Residue swaps in a minibinder against a stage 0 sporulation protein A homolog

The target was a stage 0 sporulation protein A homolog from Eubacteriales.

Target sequence: MNIETNGGNNIIRILLIEDDNDLSMATAMAMGLEQRGYSVDAVYTGAAALETLEHERIDLILLDVMLPDIEGHELILQMRSDRVGYIGPIIFMSCLADSSNIVDAFRNGGNDYIVKPAKFEALVERIETNLAEQRQGKPMGKFWYKRFMIDHPKRVVYRAEDGIVKEKIPLSPTEYSLLKELTAHAGEVILYKQLYKRIWKLDDLGDVRTLMVHVSNLKRKLHLNGTDVISAIRGVGYLFQDL

Starting minibinder sequence: SIAAFIRELGPNANAVFGDPDSPDIPSAELEDERRRGGTITLLILVRLTRDRFILWRVTFYDDGRWRVRQLAEFRR

Predicted complex (target, then binder):
């Protein structure tokens, strides 16, 4: 049973794209996901998927590789296109387990791959992982904030307001990576060590003060009209808030 | 067919979110079917154990969409 909330976007909406060859199992999967608090919309064809994405917010897509009207990779290209603009995770589901199909799914813009039949808990874990990675800076499209827009495919940031792109904000590769991680955890404090580890990996022999210099430079470049979107929480870490 | 869909749904629902330790055989029963325009709405009672039931609404739209919604969960 879903609990009504006051928070607006806290119900995760999943689009299930699967033809009707195994409708009973697809229905059971949708039922299981509904019991976990997800809202599931399902479609039989790529065309219905594109129509849904043009008109409704969808937070994650479960895509069966085999659709009657369009190849999965072509569908992904259309979903990612400027016209449709879907930027969330896509998890492929297929009975085909060979390495070429798995590689093709990732090469064509998928975020994850599940071989059917899979245990339902494994599916739920993949969904949770992909939603968390979306928040942790593995975004695949353009993300709009109150005062800037991040073009992740091009790794470029622009000042932007009310949906209107303005001048480019020149970031170093390290500053871009920091912004990507911080915005993936908007509203959450990220510890100094955790942020350093994600940017420079586990083999760090260096100094966390290097992190502080890069964050300071990033903060200055994002500053506008007395507003800082990145705050230092003394002794703890950093916080991004879309202000 | 709807009969085949319902017959397979109990076992499939149990495989997805059921109780593998239960000795009961899971089942699904169609409680109501409505057709309005091109939309088909099914009320389906899914039994997972001898005393655990979930009532579902499954809707098929004429534009190729479908969705499910849990209406109630109860014990008898």
């Amino acid at each position: 049973m879903n609990i009504e909330t006051n928070g607006g976007n806290n119900i995760i909406r999943i689009l299930l794209i699967e033809d009707d060859n195994d409708l009973s199992m697809a229905t059971a999967m949708a039922m299981g996901l509904e019991q976990r608090g997800y809202s599931v919309d399902a479609v039989y064809t790529g065309a219905a998927a594109l129509e849904t994405l043009e008109h409704e917010r969808i937070d994650l897509i479960l895509l069966d590789v085999m659709l009657p009207d369009i190849e999965g990779h072509e569908l992904i290209l259309q979903m990612r296109s400027d016209r449709v603009g879907y930027i969330g995770p896509i998890i492929f589901m297929s009975c085909l387990a060979d390495s070429s199909n798995i590689v093709d799914a990732f090469r064509n813009g998928g975020n994850d791959y599940i071989v059917k039949p899979a245990k339902f808990e494994a599916l739920v874990e993949r969904i949770e992982t992909n939603l968390a990675e979306q928040r942790q800076g593995k975004p695949m499209g353009k993300f709009w904030y109150k005062r800037f827009m991040i073009d992740h495919p091009k790794r470029v940031v622009y000042r932007a307001e009310d949906g209107i792109v303005k001048e480019k904000i020149p970031l170093s590769p390290t500053e871009y990576s920091l912004l990507k991680e911080l915005t993936a955890h908007a509203g959450e404090v990220i510890l100094y060590k955790q942020l350093y580890k994600r940017i420079w990996k586990l083999d760090d022999l260096g100094d966390v003060r290097t992190l502080m210099v890069h964050v300071s430079n990033l903060k200055r470049k994002l500053h506008l009209n007395g507003t800082d979107v990145i705050s230092a929480i003394r002794g703890v870490g950093y916080l991004f808030q879309d202000l | 067919s709807i009969a085949a869909f319902i017959r397979e749904l109990g076992p499939n629902a149990n495989a997805v979110f059921g109780d593998p330790d239960s000795p009961d055989i899971p089942s699904a029963e169609l409680e109501d079917e409505r057709r309005r325009g091109g939309t088909i709405t099914l009320l389906i009672l899914v039994r997972l154990t001898r005393d655990r039931f979930i009532l579902w609404r499954v809707t098929f739209y004429d534009d190729g969409r479908w969705r499910v919604r849990q209406l109630a969960e109860f014990r008898r």

All structures and binding effects described here were predicted by computation, not measured.

(1) Judged against the starting design, A72E greatly improved predicted binding. Neither alanine nor glutamate at this position in binder strand 4 made steady contact with the target, so the contacts did not explain the gain. This variant became the template, the best design so far and the basis for further swaps.

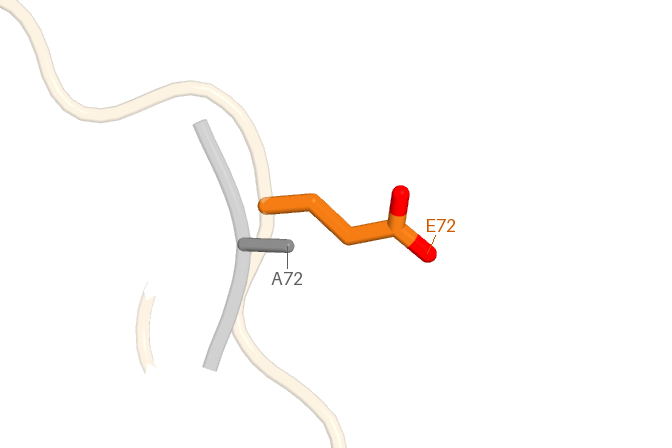
A72E, with no target residue near enough to draw; in close-ups, old side chains are gray, new ones orange and target residues blue. Only one of the repeated predictions is pictured each time, with dashes for its possible hydrogen bonds; the discussion ignores those that don't recur across predictions.

(2) The variant carrying N12Y, W56Y and R65I was predicted to bind far less tightly than the template, and was discarded. In the template, N12 of helix 1 hydrogen-bonded to target S24, W56 of strand 3 lay against target M31, E34 and Q35, and R65 of strand 4 grazed the target around V43. The variant could not be placed reliably, and no single swap could be blamed.

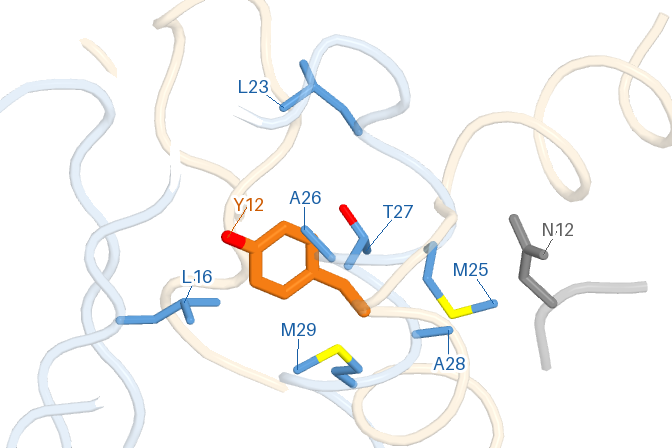
N12Y, laid onto the earlier design's pose, with target residues including L23, M25, T27 and A28.

(3) With D63E and R69I, the target was expected to be held far more weakly, and the template stood. Binder loop residue D63 had only brushed target A48, whereas R69 in strand 4 had formed salt bridges with target E34 and D41 and a hydrogen bond to the V40 backbone. Isoleucine can supply none of these side-chain bonds, a plausible cause, although the swaps were not separated and the variant's placement was uncertain.

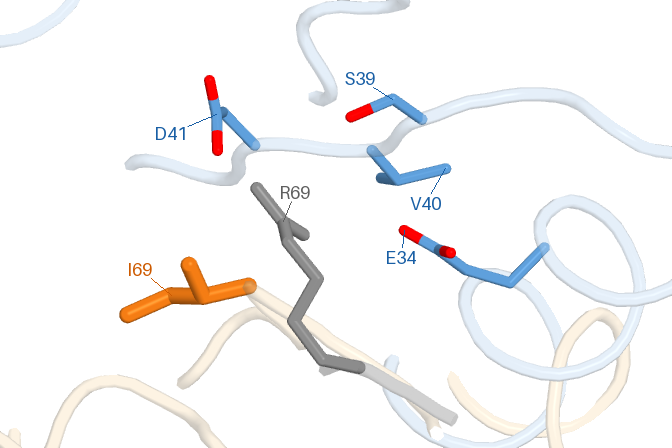
R69I, laid onto the earlier design's pose, with target E34, S39, V40 and D41.

(4) L48H diminished predicted binding and was not kept. Both leucine and histidine at this strand 2 position only skimmed target Q35. Elsewhere, binder V46 gained contact with target M31, but binder F17, W66 and V68 lost contact with target Q35, A30 and E34, respectively. The more polar side chain may have acted indirectly, by shifting neighboring packing.

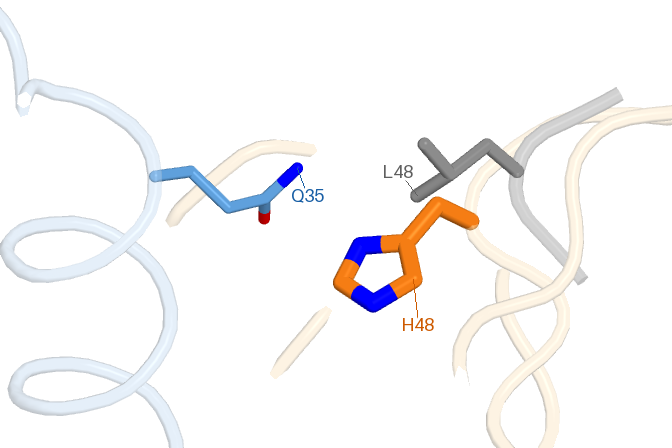
L48H with target Q35.

(5) The L9H variant formed a weaker predicted complex than the template and was set aside. L9, in binder helix 1, had nestled against target T27, A28 and M31, while histidine made no lasting contact. The hydrogen bond from binder Q70 to target Q35 also disappeared. This largely nonpolar patch of target helix appeared to suit leucine better than a polar ring.

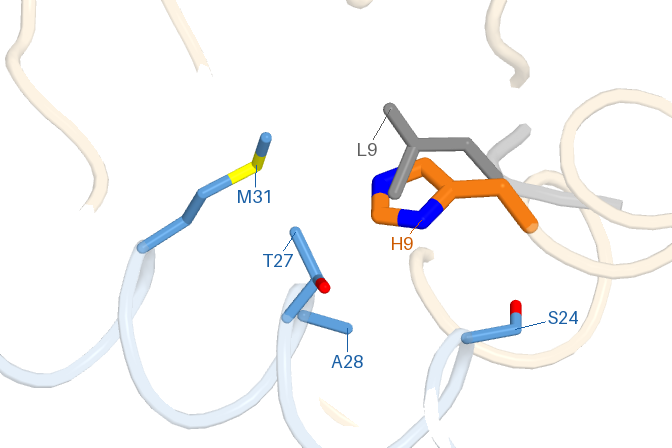
L9H with target S24, T27, A28 and M31.

(6) Adopting F17H and R67H was predicted to loosen the hold on the target greatly, so neither was retained. F17 in binder helix 1 had covered target M31, G32 and Q35, and R67 in strand 4 had paired with the charge of target D41. No dependable binding arrangement emerged. Histidine is more polar than phenylalanine, and shorter than arginine and usually uncharged, so either swap could have contributed.

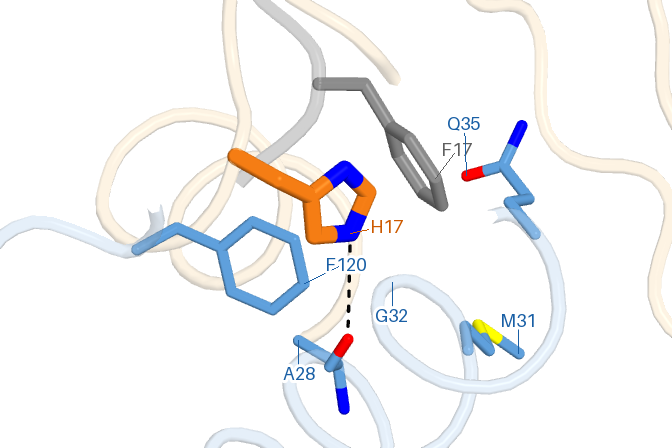
F17H with target A28, M31, G32, Q35 and F120.

(7) Judged against the template, W56Y with W66I improved predicted binding, and this variant became the new template. Binder Y56 gave up tryptophan's contacts with target E34 and Q35, but stayed against M31 and hydrogen-bonded to its backbone. In strand 4, W66 had spread across target L16, A26, T27, A30, A42 and Y44; the smaller I66 met L23 and Y44 and kept the backbone pairing with A42.

Binder I44 also reached target M31, and binder Q70 traded its hydrogen bond with target Q35 for a backbone-mediated one with E34. Binder G64 and V68 lost their links to target Y44 and E34, respectively. Smaller side chains may have let the binder's sheet settle differently, but neither swap could be credited alone. The result also suggested that W56Y by itself had not caused the loss in variant 2.

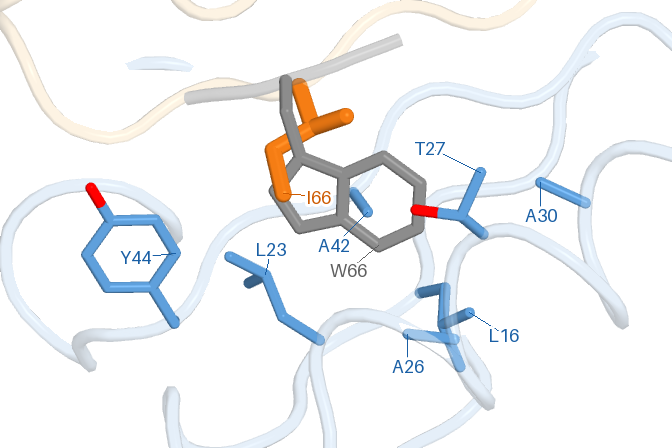
W66I with target L16, L23, A26, T27, A30, A42 and Y44.

(8) The variant combining R36E, Y61F and D63N was predicted to bind more tightly, and it replaced the template. Binder positions 36 (strand 1) and 61 (strand 3) stayed clear of the target, and N63 touched target A48 as lightly as aspartate had. Binder R65, however, gained packing and a salt bridge with target D41. Removing the nearby negative charge at position 63 may have freed that arginine, though the swaps were not tested individually.

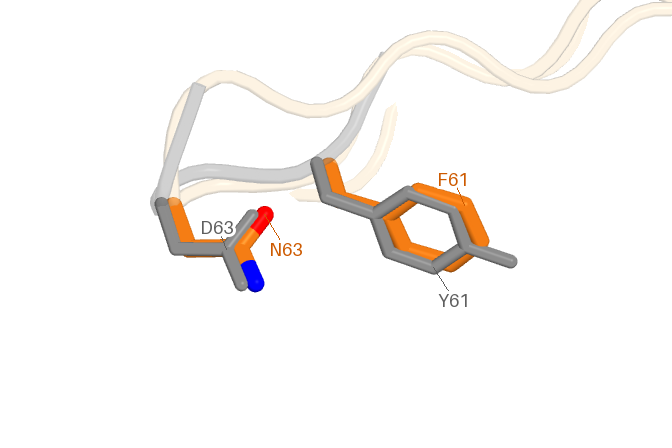
D63N and Y61F, with no target residue close enough to be shown.

(9) With L9M and Y56L, the target was expected to be held much more weakly, and the template was unchanged. Binder M9 lay against target S24 and T27 but lost leucine's contacts with A28 and M31 and its backbone hydrogen bond to S24. Binder L56 still met target M31, without the hydrogen bond, and binder I44 lost contact with that methionine. Thinner coverage of the target helix probably outweighed new polar links from binder R67 to target E56 and binder E73 to target Q35.

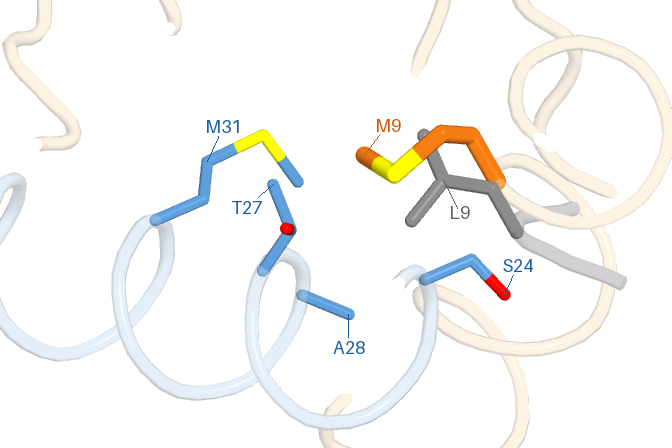
L9M with target S24, T27, A28 and M31.

(10) P11R with Y56F conferred essentially no change in predicted binding, and the template was retained. Position 11 in binder helix 1 made no stable target contact as either residue. Binder F56 remained against target M31 but lacked the hydroxyl needed to bond to its backbone.

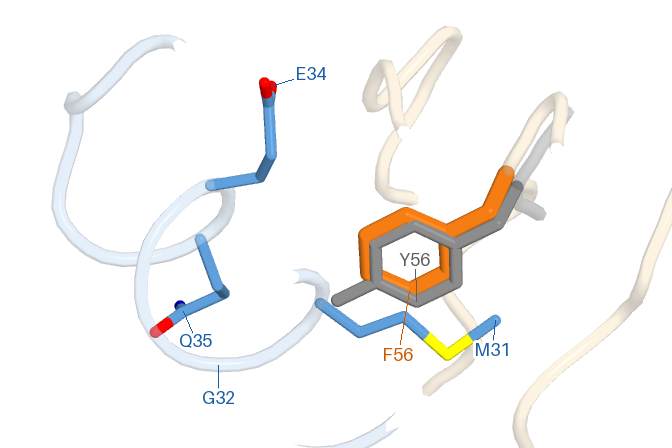
Y56F with target M31, G32, E34 and Q35.

(11) The variant with Y56F alone was predicted to bind about as tightly as the template, which kept its tyrosine. The ring again rested on target M31 without the hydrogen bond, and binder V46 lost its contact with that residue. The hydroxyl thus seemed dispensable, with ring packing likely the more useful contribution.

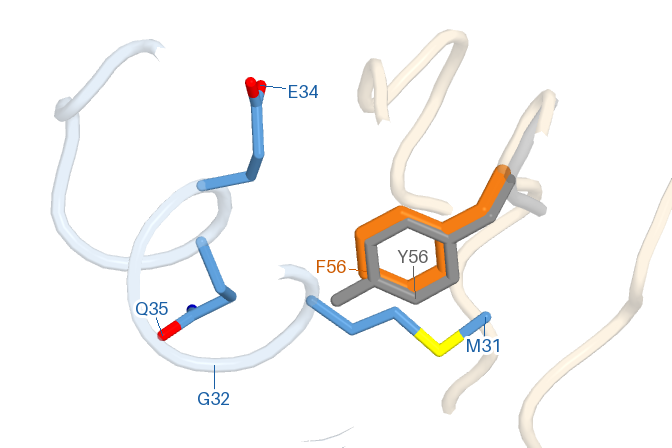
Y56F as a single swap, with target M31, G32, E34 and Q35.

(12) With D24E, the target was expected to be held about equally tightly, and the swap was not carried forward. This binder loop position had no persistent target contact before or after, and the swap preserved its charge, consistent with a neutral result.

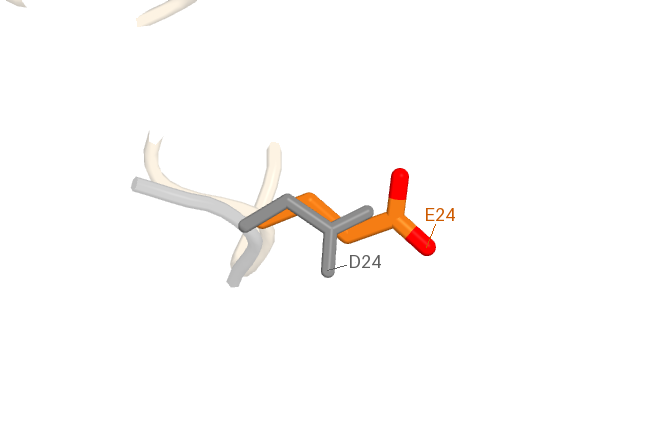
D24E, with no target residue within drawing range.

(13) Judged against the template, F5M with N12T diminished predicted binding, and both helix 1 swaps were dropped. Binder M5 kept phenylalanine's contacts with target L23, S24 and T27 and added a backbone hydrogen bond to S24. Binder T12 touched target S24 and M25 but lost asparagine's hydrogen bond to S24, and the backbone bonds linking binder E8 and L9 to that serine also vanished. Binder V58 left target T27, while binder Q70 gained packing against target Q35. Disruption around the serine was a plausible cause, attributable to neither swap alone.

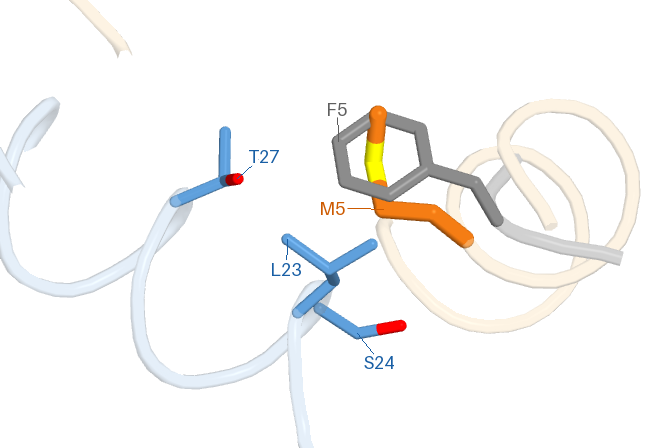
F5M with target L23, S24 and T27.

(14) The variant bearing V16A and R67Y gave a far weaker predicted complex and was rejected. In binder helix 1, A16 still met target A28 and M29 but no longer reached F120, which binder F17 contacted instead. Binder Y67 lost arginine's salt bridge to target D41 and only grazed V40 and D41. Binder R69 also lost its bonds to target E34 and V40. As in variant 6, removing R67 accompanied a large loss, but again alongside another swap.

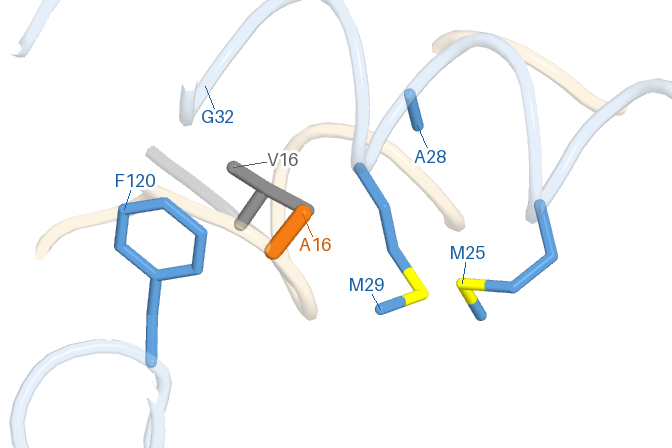
V16A with target M25, A28, M29, G32 and F120.

(15) Adopting L9Y and V58T was predicted to weaken binding greatly, so the template stood. Binder Y9 made only glancing contact with target S24, abandoning T27, A28 and M31, and binder V46 also lost target M31. In strand 3, T58 touched target T27 as valine had. Tyrosine was perhaps too bulky for leucine's site, though a cost from the more polar threonine could not be excluded.

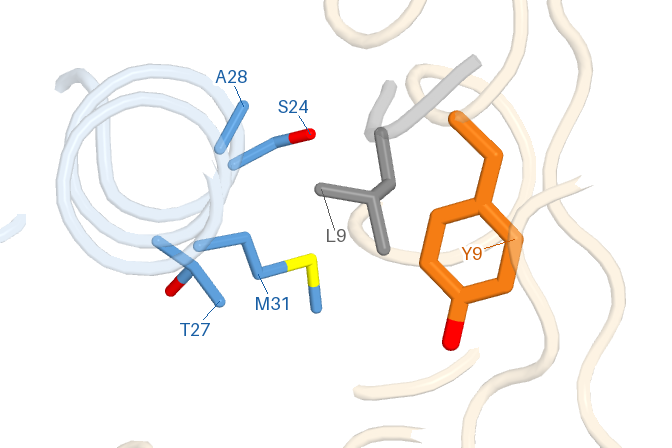
L9Y with target S24, T27, A28 and M31.

The best design overall was variant 8, which carried R36E, W56Y, Y61F, D63N, W66I and A72E and was predicted to bind far better than the starting design, with a confidently modelled interface.

Final minibinder sequence: SIAAFIRELGPNANAVFGDPDSPDIPSAELEDERREGGTITLLILVRLTRDRFILYRVTFFDNGRIRVRQLEEFRR

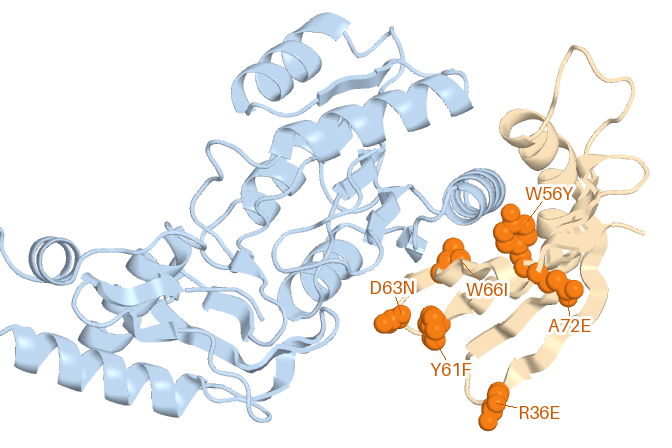
The final complex, with the target pale blue, the binder pale orange and side chains that differ from the start as orange spheres.

The predictions favored nonpolar coverage of the target helix from L23 to Q35, especially M31. Binder F5, L9, V16 and F17 supplied this from helix 1, and I44, V46, Y56, V58, I66 and V68 from the sheet. Leucine was preferred at position 9, tyrosine and phenylalanine served about equally at 56, and isoleucine in place of tryptophan at 66 was part of an improved pair. Binder N12, with the backbone at positions 8 and 9, hydrogen-bonded to target S24.

Along the target strand, the predictions favored backbone pairing of binder positions 66 and 68 with target A42 and V40, and arginines at binder positions 65, 67 and 69 facing the target's acidic E34, D41 and E56. They also favored glutamate at binder position 72, for reasons the contacts did not reveal. The clearest swaps to avoid were histidines at binder positions 9 and 48. Every variant that replaced L9, N12 or an interface arginine had weaker predicted binding, though most of that evidence came from combined swaps.